Mutating a minibinder against a Vibrio nereis lysozyme inhibitor domain protein

An arginine stands out at this site, a positive charge on a strand beside a patch of aromatic, isoleucine and proline side chains. It belongs to the target, a C-type lysozyme inhibitor domain-containing protein from Vibrio nereis, paired here with a 76-residue minibinder. None of these binders has been made or assayed, so all structures and binding effects are predictions.

Target sequence: MNSKWLTVGALASFVVGCAQSQHKTEYLTYHCEAEKSFEVAYFPEKESAILRVSGQPYPLIQVPSGSGARYILDDKTTAENAITLYTKGNEARLELEQSVYKNCKTD

Starting binder: PSLEDMMGFVEYAYEHFSDAELRRAIYDLYRAARAGLFAGKLAESDRVFDELVAKYPDLRADIERNRRIYRAVFAQ

Predicted structure:
Amino acid sequence: MNSKWLTVGALASFVVGCAQSQHKTEYLTYHCEAEKSFEVAYFPEKESAILRVSGQPYPLIQVPSGSGARYILDDKTTAENAITLYTKGNEARLELEQSVYKNCKTD
Amino acid sequence: PSLEDMMGFVEYAYEHFSDAELRRAIYDLYRAARAGLFAGKLAESDRVFDELVAKYPDLRADIERNRRIYRAVFAQ
């Protein structure tokens, strides 16, 4: 009769869900004229993005555009901050209130 | 816990939740927290979280985690 026994002390007890990068949102950094910059995370399947500029996040929704992509503020309560982001390839232009971030590029 | 942890939930919602109203509600909670609108008014924020759980029961665990972060930011 062959006795079988299991080696108990060799099993790894690490949880698979630790430092694996499951929950990191990928932001693209745009560098613009006058040393200005902003970051954008794109969610194409939801036609949405999150803009981060000057430490403030803004949810954006994609709207129809003739060329490239156009995003506006996703805010139905009030338009207290008018925001439009235009993108084409690796280039962008950001209109934030009365400021314009020009000739913005990401890699 | 911090406001950046709540922003992490906003990002998570935009990655994983297909319901646009839910994503906006989660962002609105972050925006309100950042502006201090519910400071000293935890019952009002709990009402909003209760409505979210009632509307999206499949997301109870995620919503309750965000409630705990929110309360930690505005407790005292």

That arginine is target R52, and in the starting model it forms salt bridges with E4 and E11 on the binder's first helix. Along the same helix, M7 lies against target I50 and P57, and Y14 against target F43, S48, I50 and P59. The second helix sets binder Y27 and Y30 on the two prolines and pairs binder R24 and R31 with target D74 and D75. Each mutant is built from and compared with the template, meaning the best design so far.

1. E to Q at position 11 and Y to W at position 14, both in the first helix, give a much poorer predicted binder. In the template, E11 pairs with target R52 and hydrogen bonds to target Y27, while Y14 covers the patch around target I50. The mutant cannot be placed reliably. Lost charge or extra ring bulk could be responsible, and this pair does not separate them.

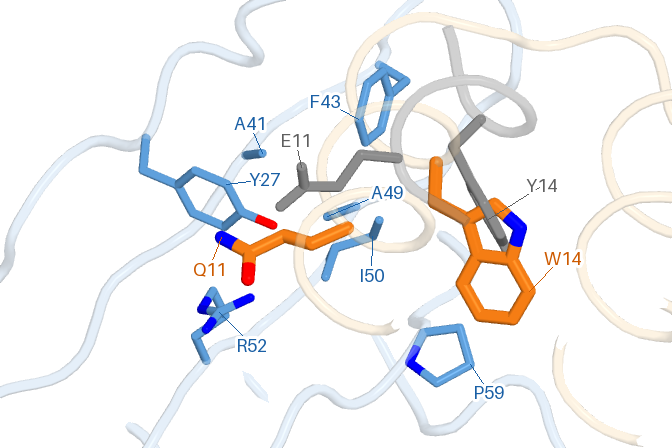
E to Q at position 11 and Y to W at position 14, overlaid on the template's pose, with old side chains gray, new ones orange and target residues, including Y27, F43, I50 and R52, blue. Only one of the repeated predictions is pictured each time, with dashes for its possible hydrogen bonds; a bond that most other predictions lack is treated as absent in the text.

2. E to R at position 11 is predicted to destabilize the complex severely. No dependable pose emerges. The mutation puts a positive charge where the glutamate pairs with target R52, so an attraction has plausibly become a repulsion.

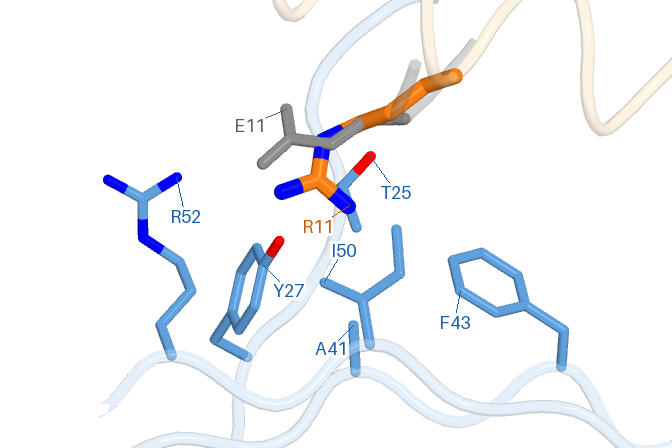
E to R at position 11, overlaid on the template's pose near target T25, Y27 and R52.

3. With Y to F at position 14, the modelled interaction gets weaker. The ring still rests on target F43, S48, I50 and P59, and its backbone gains a hydrogen bond to target K46. Binder R24 also gains one to the backbone of target D74. These contacts do not explain why removing the hydroxyl costs anything.

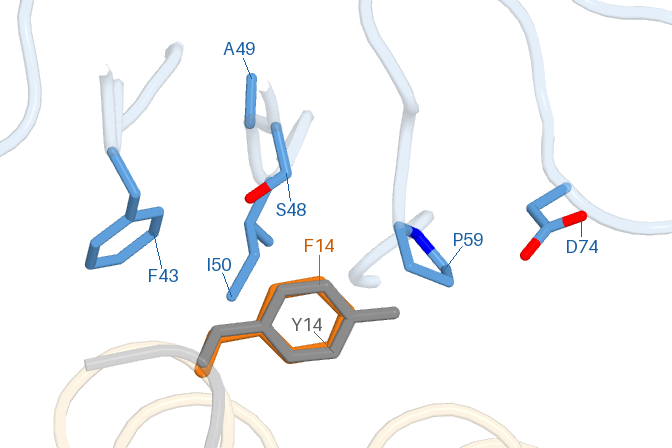
Y to F at position 14, with target F43, S48, I50, P59 and D74.

4. E to K at position 11 makes a far poorer predicted binder. The glutamate's contacts with target T25, Y27 and R52 give way to an uncertain placement. Lysine, like arginine, is positive and cannot accept a hydrogen bond with its charged tip, which probably makes it a poor neighbour for R52.

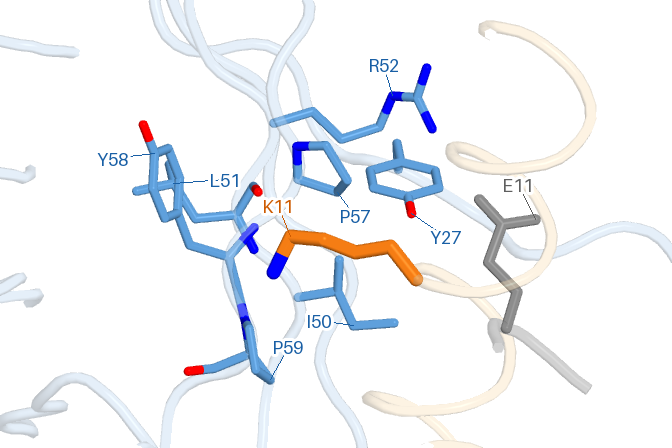
E to K at position 11, overlaid on the template's pose near target Y27, I50 and R52.

5. E to D at position 11 weakens the modelled interaction greatly. Although the negative charge survives, the binder has no trustworthy pose. Aspartate is one methylene shorter, which suggests that reach matters as well as charge when engaging target T25, Y27 and R52 together.

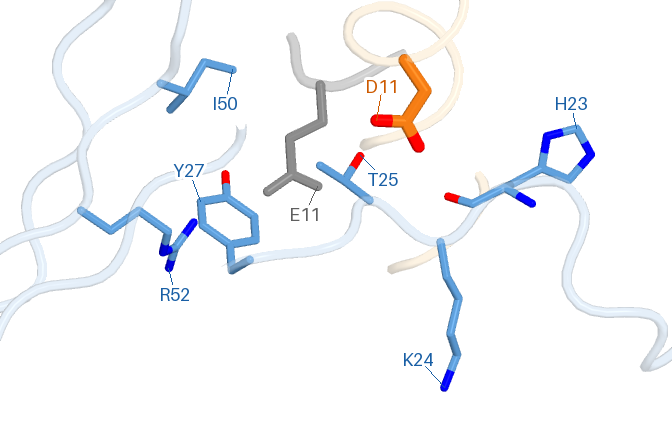
E to D at position 11, overlaid on the template's pose near target T25, Y27 and R52.

6. H to N at position 16, in the first helix, yields a better predicted binder and becomes the template. Both the histidine and the smaller, neutral asparagine only graze target K46, so direct contacts do not account for the gain.

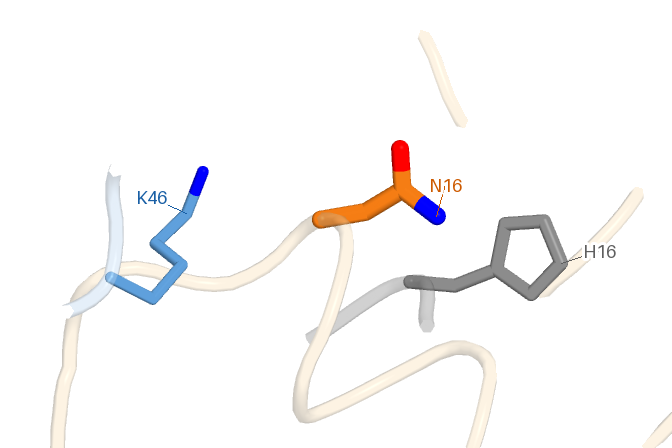
H to N at position 16, with target K46.

7. I to V at position 26, in the second helix, leaves predicted binding about the same, and the template keeps I26. Neither side chain holds a lasting contact with the target. Elsewhere, binder E15 loses a hydrogen bond to target H23 and binder R24 stops packing against target D74, with no evident net cost.

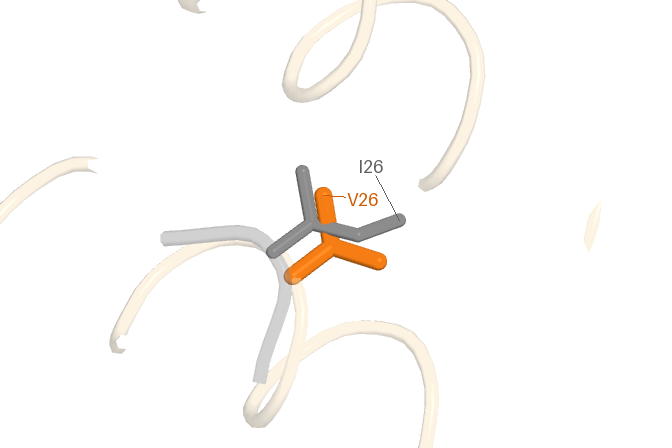
I to V at position 26, with no target residue near enough to draw.

8. L to K at position 59, in a binder loop, is predicted to stabilize the complex greatly and joins N16 in the template. Neither residue makes steady contact with the target, but the pose shifts, so some template contacts differ from here on. Lysine suits solvent better than leucine and might change how the binder settles, though the contacts establish no mechanism.

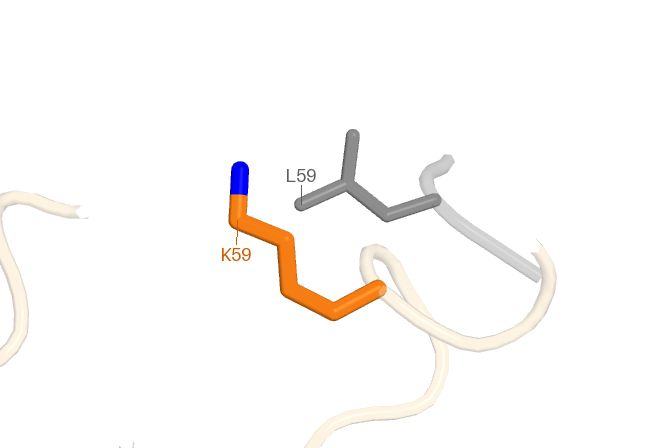
L to K at position 59, with the old binder overlaid on the new pose and no target residue near enough to draw.

9. S to D at position 18 and Y to A at position 30 together leave the modelled interaction essentially unchanged, and neither is kept. In the loop after the first helix, serine's hydrogen bond to target K46 becomes a packing contact. In the second helix, alanine gives up the ring's contact with target P57. Binder V10 and E11 pick up packing on the target prolines, while binder E4 loses its salt bridge to target R52. Gains and losses may be cancelling.

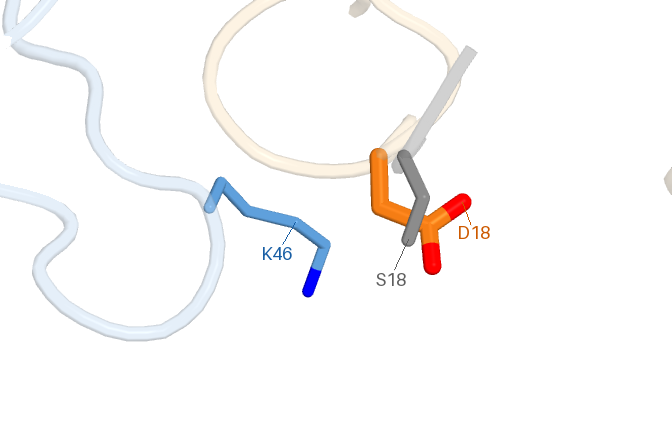
S to D at position 18, with target K46.

10. R to K at position 24, in the second helix, produces a much poorer predicted binder. Arginine forms a salt bridge with target D74 and lies against target K76 despite their like charges. Lysine merely rests against D74. Since both are positive, the longer reach and broad hydrogen-bonding head of arginine are the likely difference.

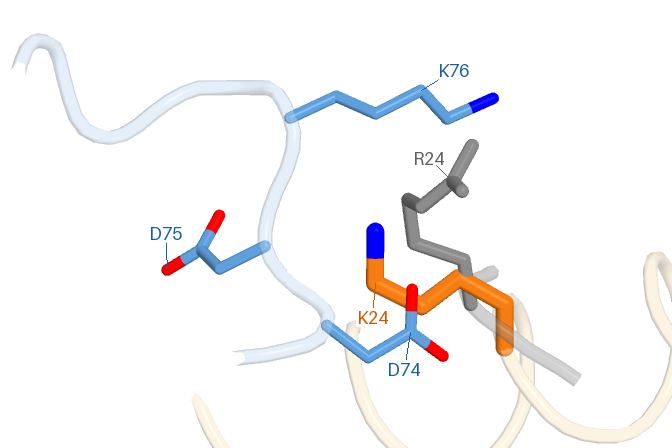
R to K at position 24, with target D74, D75 and K76.

11. Y to F at position 14, now on the template carrying N16 and K59, is again predicted to destabilize the complex. In this pose the tyrosine hydrogen bonds to target D74. Phenylalanine loses that bond and the packing on target D74 and P59, and its backbone hydrogen bond moves from target S48 to K46. The hydroxyl may help seat the ring, but the D74 bond cannot be the whole story, because the starting design prefers tyrosine without it.

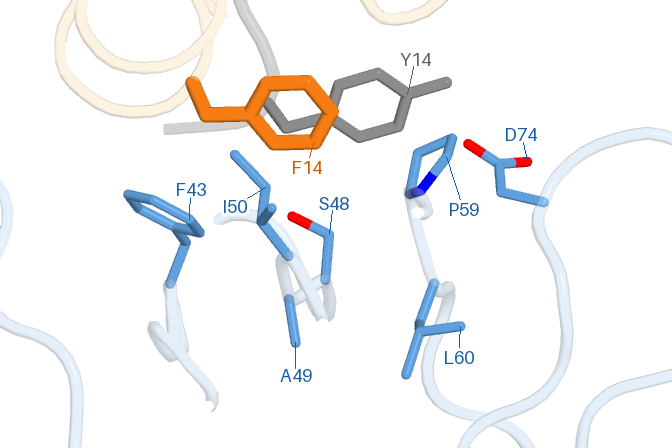
Y to F at position 14, with target F43, S48, I50, P59 and D74.

12. After F to Q at position 17, the modelled interaction gets far weaker. This loop phenylalanine only brushes target K46, yet the mutant has no reliable placement. So little contact hardly explains the loss. Perhaps a hydrophobic side chain here supports the turn between the binder's helices in a way that polar glutamine cannot.

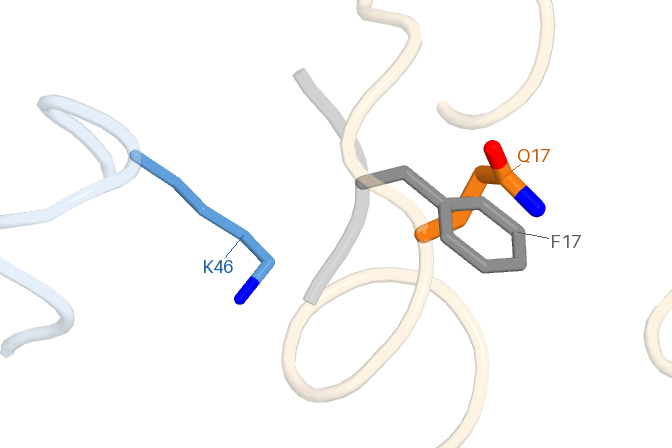
F to Q at position 17, with target K46.

13. R to E at position 23, in the second helix, is predicted to destabilize the complex sharply. Arginine donates a hydrogen bond to the backbone of target K46, and with glutamate the pose becomes uncertain. A carboxylate cannot replace that donor, and its charge may also be unwelcome near target D74.

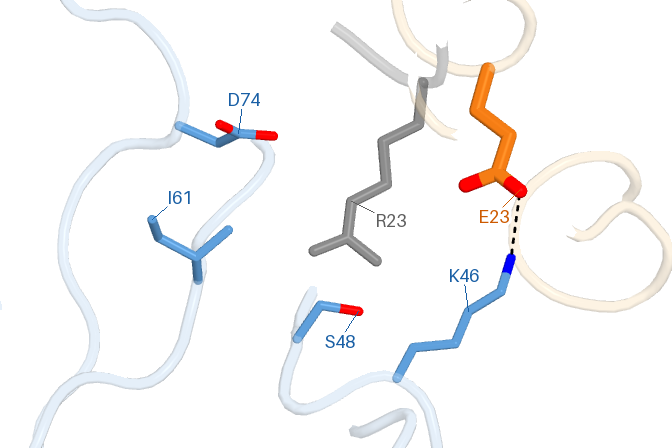
R to E at position 23, with target K46, S48, I61 and D74.

14. E to L at position 15, in the first helix, gives a far poorer predicted binder. Leucine keeps the glutamate's packing against target F43 and adds a backbone hydrogen bond to target K46, so the contacts leave the result unexplained. Touching an aromatic ring is evidently not enough to make a position favor leucine.

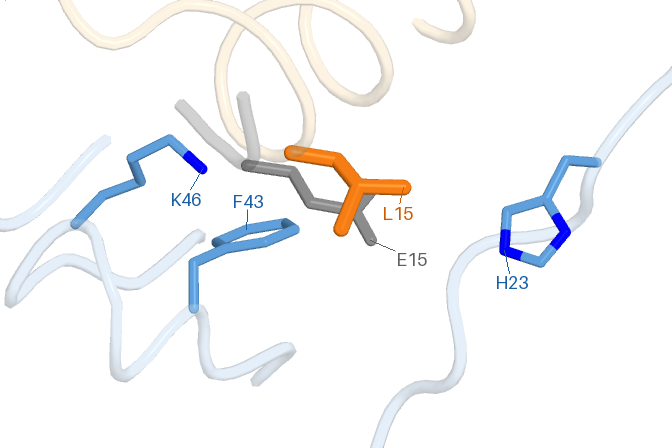
E to L at position 15, with target H23, F43 and K46.

15. Y to V at position 27 and R to L at position 34, both in the second helix, make the modelled interaction much weaker. Valine still touches target P59 but offers less surface than a ring, and leucine meets target Q56 without arginine's hydrogen bond. The first helix also changes its contacts, losing the salt bridge from binder E4 to target R52 and the packing of binder M7 on target I50. Either mutation, or both, could be responsible.

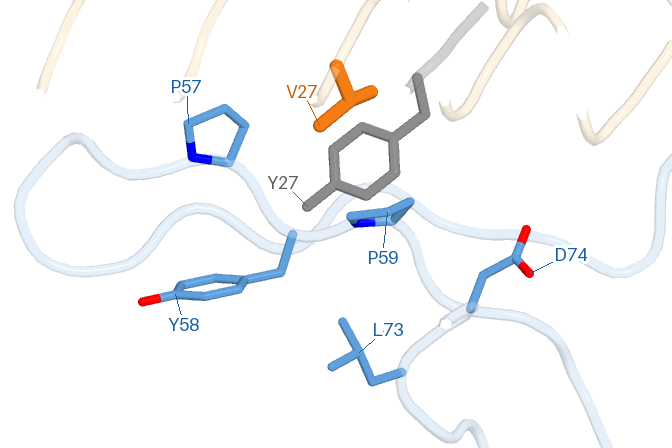
Y to V at position 27, with target P57, Y58, P59, L73 and D74.

16. E to D at position 11 with N to H at position 16 is a much poorer predicted binder. This time aspartate keeps the salt bridge to target R52 and the hydrogen bond to target Y27, but loses the one to target T25. Histidine has no steady contact, and binder M7 and Y14 lose packing on target I50 and D74, respectively. The shorter acid may pull the helix out of position. Both residues are disfavored in earlier single comparisons, so both may contribute.

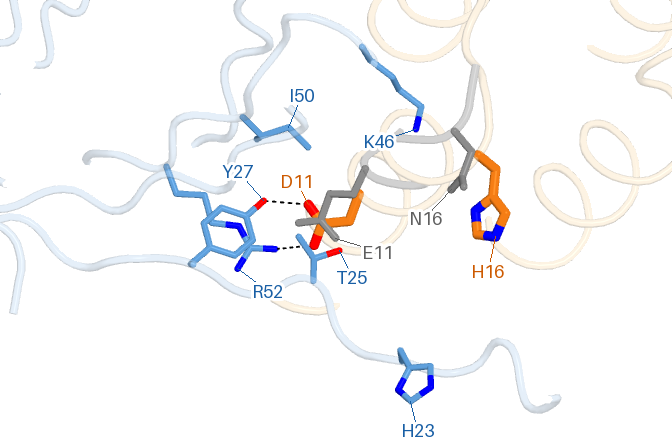
E to D at position 11 and N to H at position 16, with target T25, Y27, K46 and R52.

17. Y to E at position 27 is predicted to destabilize the complex greatly. The binder's tyrosine lies on target P59, whereas the mutant finds no convincing pose. Aromatic faces pack well against proline, and a flexible acid is probably a poor substitute, especially with target D74 nearby.

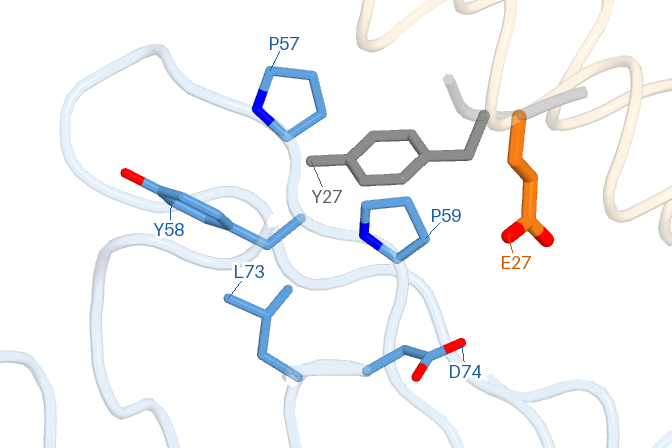
Y to E at position 27, with target P57, P59, L73 and D74.

18. With F to L at position 17 and D to G at position 28, the modelled interaction gets stronger, and both are kept. In the loop, leucine only skims target K46, as phenylalanine does. Position 28, in the second helix, has no lasting target contact either way. Binder S18 gains packing against target K46, which may reflect a small adjustment of the loop. Leucine fits the idea that position 17 should stay hydrophobic, but neither mutation can take the credit alone.

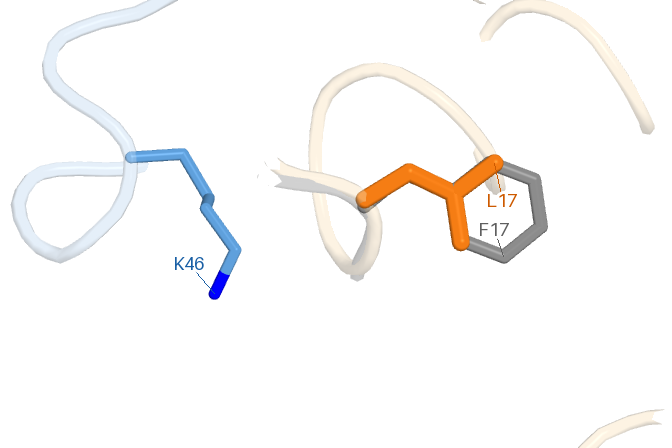
F to L at position 17, with target K46.

The best design overall is this last mutant, a far better predicted binder than the start, with a confidently modelled interface. It carries H to N at position 16, F to L at position 17, D to G at position 28 and L to K at position 59.

Final binder: PSLEDMMGFVEYAYENLSDAELRRAIYGLYRAARAGLFAGKLAESDRVFDELVAKYPDKRADIERNRRIYRAVFAQ

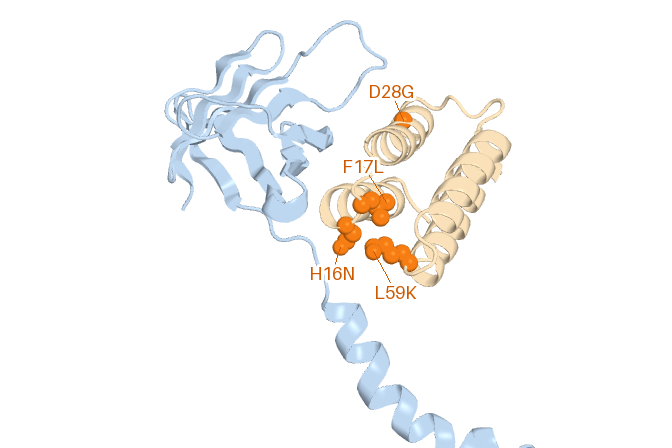
The whole final complex, with the target pale blue, the binder pale orange and side chains that differ from the start as orange spheres.

So what does this target want? On the binder's first helix, the predictions favor glutamate at position 11, with the charge and length to engage target R52, Y27 and T25. They favor tyrosine at position 14, covering target F43, I50 and P59 and hydrogen bonding to D74, and glutamate over leucine at position 15. On the second helix, they favor arginine at position 24 for target D74, tyrosine at position 27 for target P59, and arginine over glutamate at position 23.

Binder E4, M7, S18, Y30, R31 and R34 complete the modelled interface, though none is mutated alone, and S18 and Y30 can be replaced together with little predicted change. The predictions argue against reversing the charge at binder positions 11 or 23, putting glutamine at 17 or placing an acid at 27. Even the conservative swaps, aspartate at 11, phenylalanine at 14 and lysine at 24, weaken predicted binding. They favor keeping these central contacts intact and looking for gains at positions that touch the target lightly or not at all.